# Antibody Fv design against a Bacteroidota DUF4625 domain-containing protein

Target sequence: MRYFIVLLSITLITFSCTKPNHTPEGPTDVRIRNITDQDFSNVFVDTGGGNHNYGNIAAGDETGYHRFEKAYPDAEVTVMINGEEYTTGKQDYTFATYIGPDKITYEVYILNPGQKKLAVDIILEGPIEDK

Starting Fv, with each chain numbered sequentially: VH: EVKLEESGGGLVQPGGSMKLSCAASGFDFEDNNMDWVRQSPEKGLEWVAEIYDKSSGYAIHYAESVKGRFTVSRDDSKSSVYLQMNSLRAEDTGIYYCSGKKQLYWGQGTLVTVSA VL: QVVLTQSPGIMSASPGEKVTITCSASSSLRWTYWFQQKPGTSPKLWIYSFSDPASGVPARFRGSGSGTSYSLTISRMEAEDAATYYCQQYYLALKTFGGGTKLEIK

Here is the predicted structure of the unmutated complex.
Amino acid sequence: MRYFIVLLSITLITFSCTKPNHTPEGPTDVRIRNITDQDFSNVFVDTGGGNHNYGNIAAGDETGYHRFEKAYPDAEVTVMINGEEYTTGKQDYTFATYIGPDKITYEVYILNPGQKKLAVDIILEGPIEDK
Amino acid sequence: EVKLEESGGGLVQPGGSMKLSCAASGFDFEDNNMDWVRQSPEKGLEWVAEIYDKSSGYAIHYAESVKGRFTVSRDDSKSSVYLQMNSLRAEDTGIYYCSGKKQLYWGQGTLVTVSA
Amino acid sequence: QVVLTQSPGIMSASPGEKVTITCSASSSLRWTYWFQQKPGTSPKLWIYSFSDPASGVPARFRGSGSGTSYSLTISRMEAEDAATYYCQQYYLALKTFGGGTKLEIK
Repeated sequence: MRYFIVLLSITLITFSCTKPNHTPEGPTDVRIRNITDQDFSNVFVDTGGGNHNYGNIAAGDETGYHRFEKAYPDAEVTVMINGEEYTTGKQDYTFATYIGPDKITYEVYILNPGQKKLAVDIILEGPIEDK
Repeated sequence: EVKLEESGGGLVQPGGSMKLSCAASGFDFEDNNMDWVRQSPEKGLEWVAEIYDKSSGYAIHYAESVKGRFTVSRDDSKSSVYLQMNSLRAEDTGIYYCSGKKQLYWGQGTLVTVSA
Repeated sequence: QVVLTQSPGIMSASPGEKVTITCSASSSLRWTYWFQQKPGTSPKLWIYSFSDPASGVPARFRGSGSGTSYSLTISRMEAEDAATYYCQQYYLALKTFGGGTKLEIK
């Protein structure tokens, strides 16, 4: 009788604790597209949900996908161009929201060559392929 | 508390000039891009210009409709952003907002009226 | 230059009604921002594309998208939702607003 009452209390608590109705944070499959006229080497990406080195990306080329735990519309991207480092710099996600379980492309362009600054535009490629 | 306060609006004749100011407080102004956005009954919201932070070399982008006539600038020591408007046209009439931190923060706007 | 077309320009909805506001672009599906603006106030960043509502945005608001079209949906209209809604996209550091949708309660 006492154990049955304890089980009923646990059941009532579980019934009261319904799962939130929200989209999962990820995983997010990410590829990089170099839309510049410059070859990239040592391409490093941090999505806010992990990091990966994509290696080299020739001008106008793109990579395959790498799976991150999550990603945002912006990312930290660092590349080498002719022996010099170019970067998006520090990213602030305080009011951004994550992409969710999708495939995306970060299109990388040079925002300011004098500061060696990159920027990204995002393309939504559709839902992540499961399995 | 975050505050953006625009000033410098008013009545100006076509072909005239005007300079808007926006004073910011309550966030890391120097580490954030700043935008000017205007609003009119005919066009609704229209993005005007963005000036990037110092780490991006204060890069500047303009809407095509204002390019060559408007100049955005900032002074990080005063946490302020400015919009110099030249060769004003009737279609530049509207409420001008400054916004910051990826358009999370907005001021209350300043009215610019371009009329003969 | 990106052009965003919002539809409809003006609409009315009764309390409890489902509302859908559409924003279309001519190119790739890109990240879209939604702003809410009430008369006499500044715009507020309201919804990102496919995300759950951010803190302070009612759960009845959802974003979705397919092809080159984005939608803002209100599952059950409330009187406080009467406002003008604008979509916005970025491309190569240029920003474009849609023309706006004025949503009225009735």

All structures and effects described here come from prediction, and no binding was measured.

## Around target Leu111 and Phe95

Round 1 combines heavy-chain Tyr52→Trp with light-chain Leu29→Lys and Asp52→Asn, and the predicted effect is strongly negative. In the starting design, heavy-chain Tyr52 rests on target Leu111, light-chain Leu29 holds target Leu124 through packing and a backbone hydrogen bond, and light-chain Asp52 meets target His22 and Thr23. The variant has no reliable pose, so contacts cannot explain the loss. The starting design remains the template.

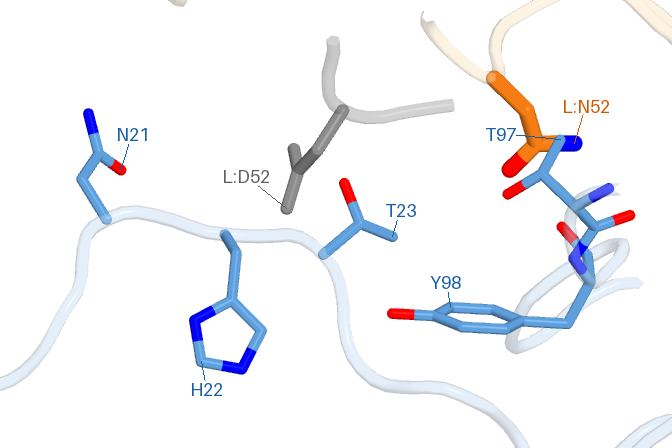
Light-chain Asp52→Asn overlaid on the earlier pose near target His22 and Thr23, with the old side chain gray, the new one orange and target residues blue. The close-ups each come from a single predicted structure, whose polar contacts are dashed; only those that persist from model to model count as bonds in the text.

Round 2 makes heavy-chain Leu104→Tyr and light-chain Ala54→Met, and the design is predicted to bind more tightly. Tyr104 in CDR-H3 keeps the contact leucine had with target Phe95, while Met54 just reaches that ring. Heavy-chain Tyr105 now meets it too, and heavy-chain Lys101 gains target Thr94. Fuller enclosure of the phenylalanine is a plausible reason, though neither replacement is tested alone. Both enter the template.

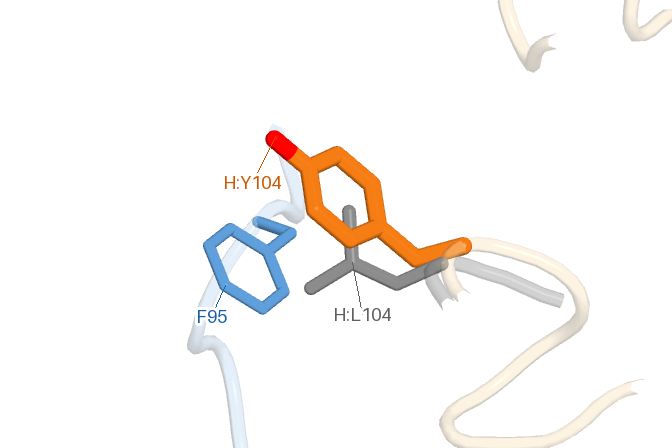
Heavy-chain Leu104→Tyr beside target Phe95.

With heavy-chain Ser56→Arg and Ala59→Ser plus light-chain Arg30→Lys, round 3 is predicted to bind far more weakly. In the template, Ser56 hydrogen-bonds to target Asn112 and Lys117, Ala59 grazes target Leu111, and Arg30 forms a salt bridge with target Glu107. Arginine beside Lys117 could be repelled, but the variant finds no dependable pose in which to check this. The template stands.

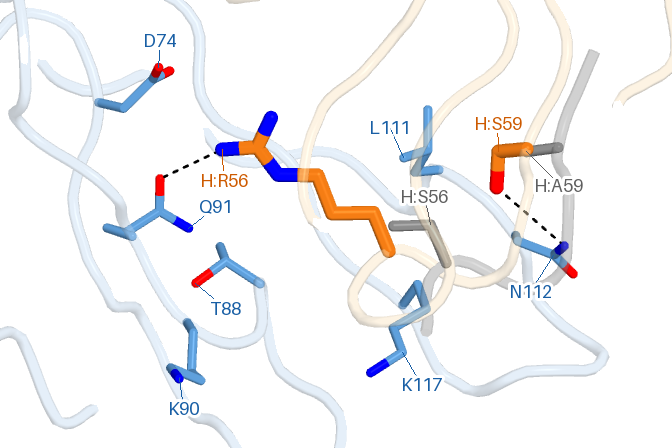
Heavy-chain Ser56→Arg and Ala59→Ser, with target Leu111, Asn112 and Lys117 among the residues drawn.

## The light chain at target Glu107 and Tyr109

Round 4 tries light-chain Leu92→Lys and Ala93→Gly in CDR-L3, with a negative predicted effect. The backbone hydrogen bonds from these positions to target Asp121 and Tyr109 survive, but Lys92 lies against target Ile35 where leucine lay against Tyr109. Losing that hydrophobic contact, or loosening the loop with glycine, may be the cost. Neither is kept.

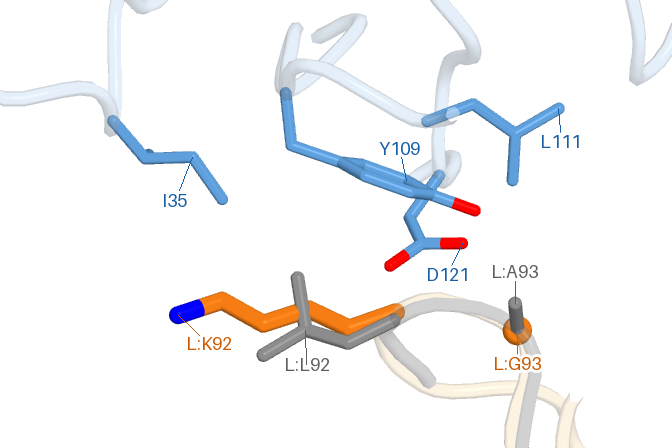
Light-chain Leu92→Lys and Ala93→Gly with target Ile35, Tyr109, Leu111 and Asp121.

Round 5 brings together heavy-chain Tyr52→Trp and light-chain Arg30→Leu and Phe50→Arg. The predicted effect is positive. Trp52 covers target Leu111 as tyrosine did. Arg50 exchanges packing on target Leu124 for a salt bridge with target Asp102. Leu30 gives up the bridge to target Glu107 and only brushes the target, while light-chain Tyr91 now hydrogen-bonds to Glu107 and lies against it and target Asp121. The acidic residues thus appear well served, although the credit cannot be divided. All three replacements join the template.

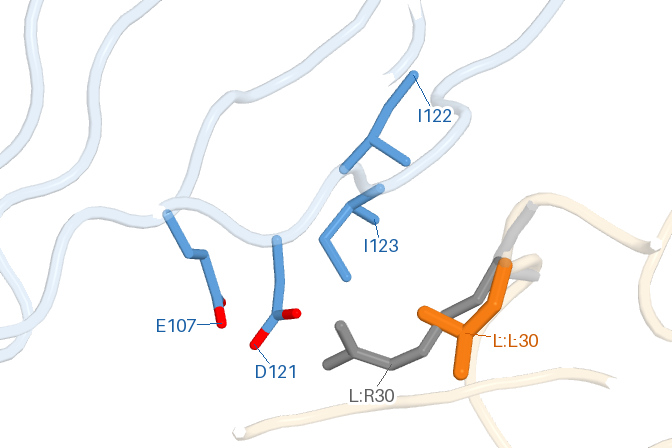
Light-chain Arg30→Leu near target Glu107, Asp121, Ile122 and Ile123.

## CDR-H3, CDR-L2 and CDR-H2

In round 6, heavy-chain Tyr105→Leu and light-chain Asp52→Glu give a design predicted to bind more weakly. Leu105 has no lasting contact where tyrosine reached target Phe95. Glu52 still touches target His22 and Thr23 but lacks aspartate's hydrogen bonds to them, suggesting that side-chain length matters even when charge is preserved. The template is unchanged.

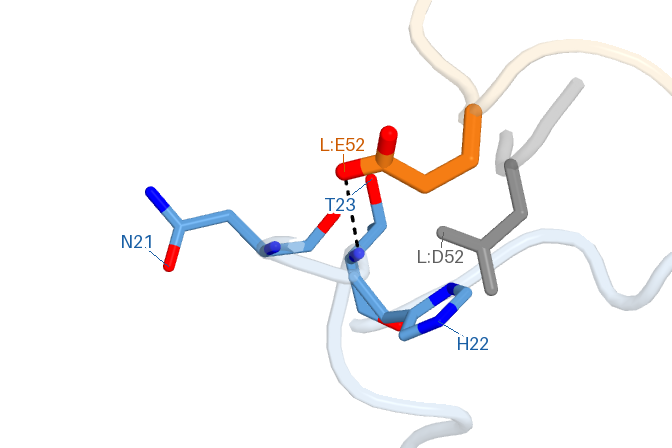
Light-chain Asp52→Glu beside target Asn21, His22 and Thr23.

Heavy-chain Tyr104→Phe and light-chain Asp52→Ser make up round 7, whose predicted effect is strongly negative. Phe104 stays against target Phe95, whereas Ser52 loses the hydrogen bonds to target His22 and Thr23 and hardly reaches either. Serine is the more visible suspect, but the missing tyrosine hydroxyl may also matter. Both are dropped.

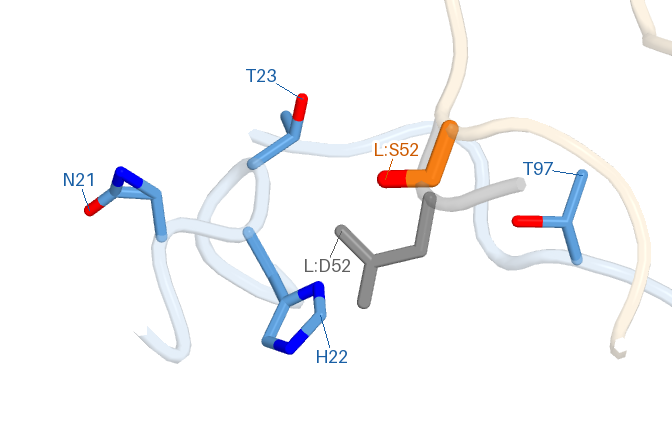
Light-chain Asp52→Ser with target Asn21, His22, Thr23 and Thr97.

Round 8 joins heavy-chain Ser56→Asp and Tyr104→Phe to light-chain Tyr33→Lys, and predicted binding is much weaker. Asp56 gains a salt bridge with target Lys117, and Phe104 again meets target Phe95. However, Lys33 loses tyrosine's faint contact with target Pro73, and light-chain Tyr48 loses both its hydrogen bond to the Phe95 backbone and its packing on target Thr97. The new charge pair apparently cannot offset the other changes, and the template stays.

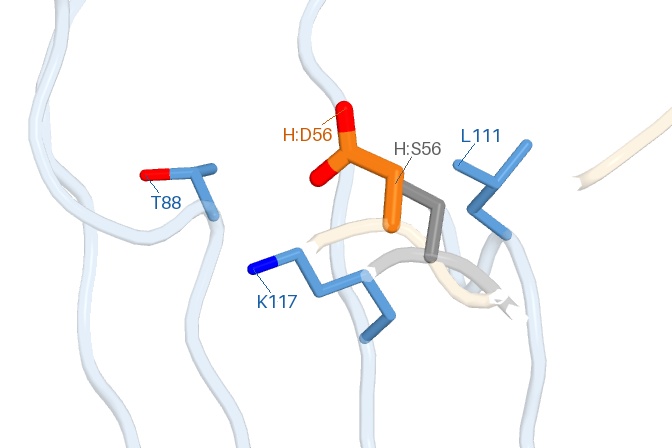
Heavy-chain Ser56→Asp near target Thr88, Leu111 and Lys117.

## CDR-L3 and the loops around target Phe95

For round 9, heavy-chain Ser55→Thr with light-chain Tyr91→Pro, the predicted effect is markedly negative. Thr55 lacks serine's hydrogen bond to target Lys117, and Pro91 abandons target Glu107 and Asp121. The pose shifts, and heavy-chain Ser56 loses its hold on target Asn112 and Lys117. Proline removes a ring and a hydroxyl and may also distort CDR-L3. Neither replacement is retained.

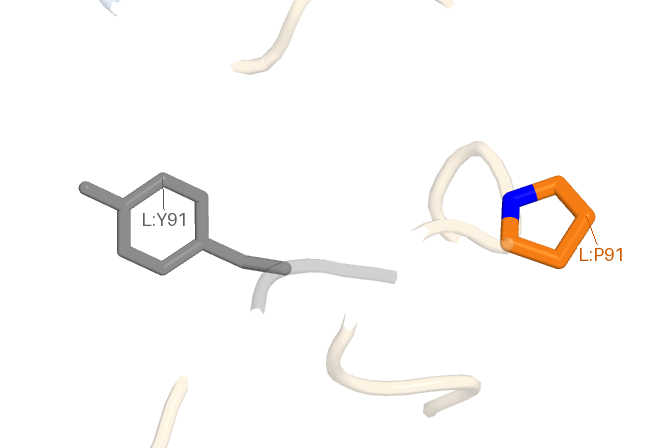
Light-chain Tyr91→Pro, with the old binder overlaid on the new pose and no target residue close enough to draw.

Round 10 pairs heavy-chain Tyr104→Leu with light-chain Leu92→Ile and is predicted to bind far more weakly. The template residues lie against target Phe95 and Tyr109, respectively, but the variant cannot be placed with confidence. Leu104 undoes part of round 2, and isoleucine branches closer to a backbone that hydrogen-bonds to target Asp121. Either could contribute, and both are discarded.

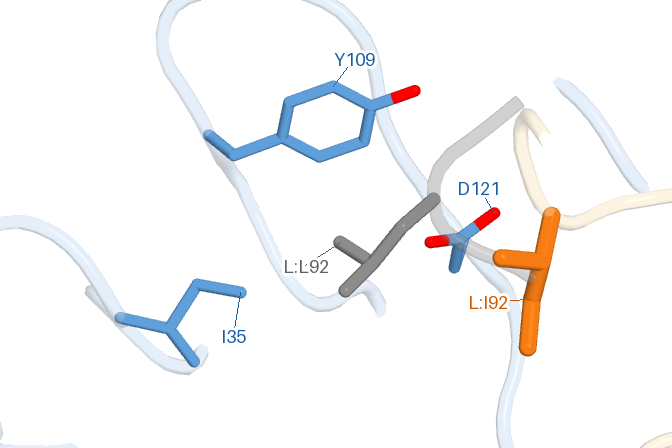
Light-chain Leu92→Ile overlaid on the earlier pose, with target Ile35, Tyr109 and Asp121.

Round 11 introduces heavy-chain Tyr104→Ser and Tyr105→Phe with light-chain Ser51→Tyr, and the predicted effect is negative. Ser104 still touches target Phe95, but Phe105 does not, so a ring alone seems insufficient there. Tyr51 meets target Thr23 where serine met Thr97. The pose moves and light-chain Tyr48 again loses its contacts with the Phe95 backbone and Thr97, possibly because the larger neighbour crowds this loop. The template holds.

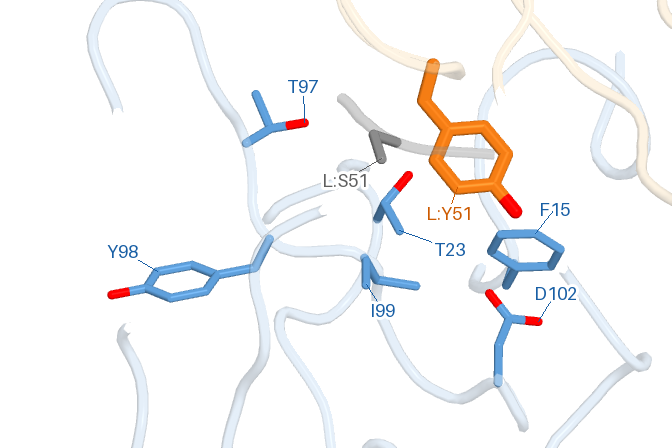
Light-chain Ser51→Tyr among target residues including Thr23, Thr97 and Tyr98.

Heavy-chain Ala59→Val and Lys101→Thr accompany light-chain Arg50→Trp in round 12, which is predicted to bind much more weakly. Val59 adds target Asn112 to its contact with Leu111. Thr101 keeps target Phe95 but loses Thr94 and the salt bridge to Asp92, while Trp50 trades the bridge to target Asp102 for a hydrogen bond and packing on Asp102 and Leu124. The added packing seems a poor substitute for paired charges. None is carried forward.

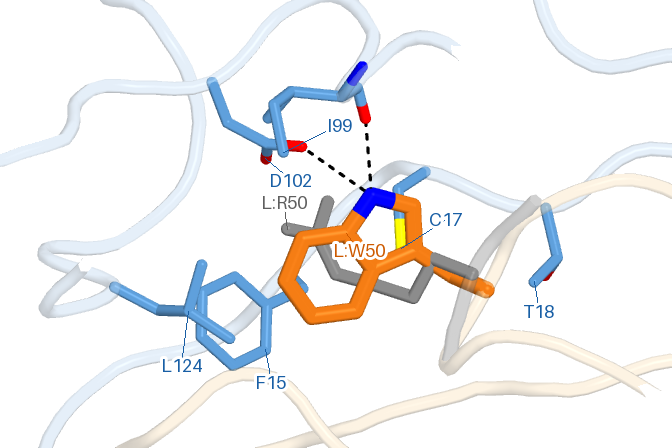
Light-chain Arg50→Trp, with the old binder overlaid on the new pose, near target Ile99, Asp102 and Leu124.

## Around target Leu124 and Asp74

Round 13 tests light-chain Leu29→Glu and Pro53→Asn, with a strongly negative predicted effect. Leu29 holds target Leu124, whereas Pro53 has no stable target contact. No reliable pose emerges, so the cause is uncertain: glutamate may repel nearby target Glu125, or losing proline may loosen CDR-L2. The template is kept.

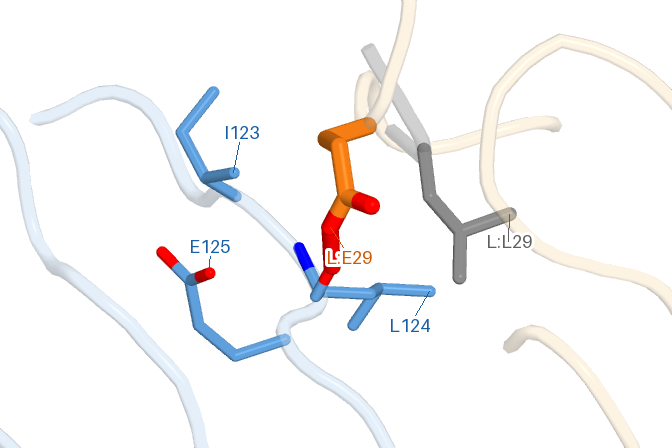
Light-chain Leu29→Glu beside target Ile123, Leu124 and Glu125.

With heavy-chain Ser55→Asp and light-chain Leu29→Lys, round 14 is predicted to bind more tightly. Lys29 preserves the packing and backbone hydrogen bond with target Leu124, adds target Ile123, and forms a salt bridge with Glu125. Asp55 loses serine's hydrogen bond and only skims target Gln115 and Lys117. The contacts favor lysine as the explanation without isolating it, and both replacements enter the template. Light-chain Lys29 and heavy-chain Trp52 are now both accommodated, which casts suspicion on light-chain Asp52→Asn in round 1, although the background differs.

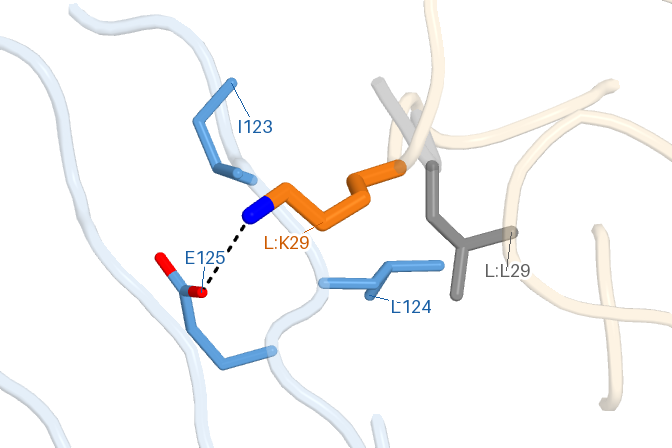
Light-chain Leu29→Lys beside target Ile123, Leu124 and Glu125.

Round 15 makes heavy-chain Lys102→Arg and light-chain Ser49→Thr, and the predicted effect is about neutral. Arg102 keeps the salt bridge with target Asp74 and adds a hydrogen bond to the target Asp92 backbone. Thr49, like serine, only grazes target Leu124, and light-chain Tyr48 loses target Ala96. Either positive side chain appears to suit Asp74, and the template stays as it is.

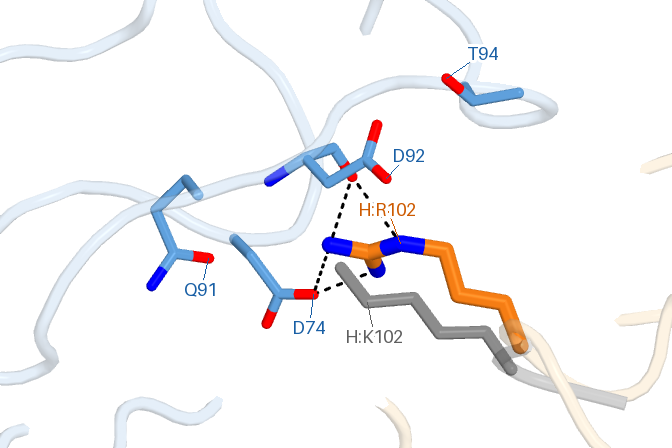
Heavy-chain Lys102→Arg with target Asp74, Gln91, Asp92 and Thr94.

Light-chain Lys29→Gly, Arg50→Thr and Leu92→Lys form round 16, predicted to bind far more weakly. They remove the side chains that pair with target Glu125 and Asp102 and the leucine against target Tyr109. With no trustworthy pose, these losses are only a likely explanation. The replacements are not adopted.

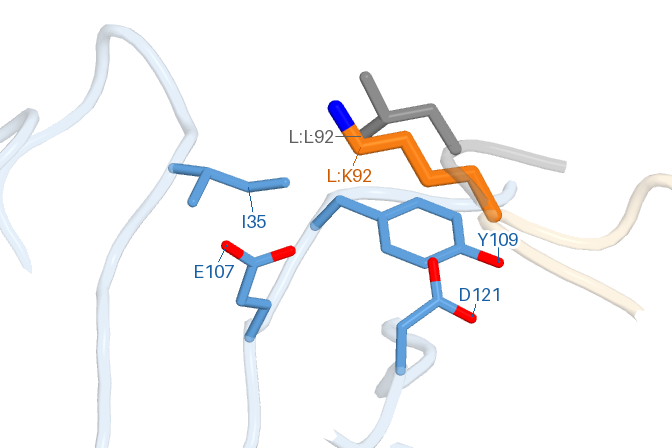
Light-chain Leu92→Lys near target Ile35, Glu107, Tyr109 and Asp121.

## The whole interface

The best design is the round 14 template, which has a confidently modelled interface and is predicted to bind far more tightly than the start. It carries heavy-chain Tyr52→Trp, Ser55→Asp and Leu104→Tyr, and light-chain Leu29→Lys, Arg30→Leu, Phe50→Arg and Ala54→Met.

Final sequence: VH: EVKLEESGGGLVQPGGSMKLSCAASGFDFEDNNMDWVRQSPEKGLEWVAEIWDKDSGYAIHYAESVKGRFTVSRDDSKSSVYLQMNSLRAEDTGIYYCSGKKQYYWGQGTLVTVSA VL: QVVLTQSPGIMSASPGEKVTITCSASSSKLWTYWFQQKPGTSPKLWIYSRSDPMSGVPARFRGSGSGTSYSLTISRMEAEDAATYYCQQYYLALKTFGGGTKLEIK

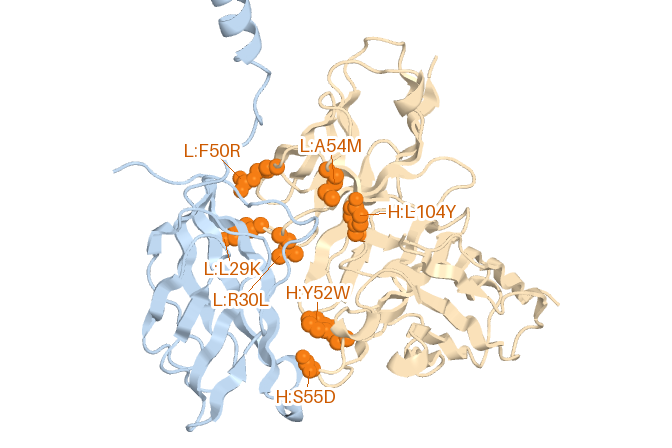
The final complex, with the target pale blue, the binder pale orange and side chains that differ from the start as orange spheres.

Because every round changes several residues, preferences at single positions are inferences. The predictions favor positive side chains facing the target's acids: heavy-chain Lys101 at Asp92, heavy-chain Lys102 or Arg102 at Asp74, light-chain Arg50 at Asp102 and light-chain Lys29 at Glu125. Target Glu107 is served by a hydrogen bond from light-chain Tyr91.

They also favor enclosing target Phe95 with heavy-chain Tyr104 and Tyr105 and light-chain Met54, while light-chain Tyr48 bonds to its backbone. Large nonpolar side chains cover the other hydrophobic sites: heavy-chain Trp52 on target Leu111, light-chain Leu92 on target Tyr109, and light-chain Trp31 on target Pro73, Ile99, Ile122 and Leu124. Short polar residues suit heavy-chain position 56 and light-chain positions 51 and 52, specifically serine, serine and aspartate.

The predictions argue against replacing light-chain Asp52 or Leu92 even conservatively, removing the heavy-chain CDR-H3 tyrosines, or placing proline at light-chain position 91. They also disfavor facing target Glu125 or Lys117 with a like charge, and trading the salt bridges at target Asp92 and Asp102 for neutral packing.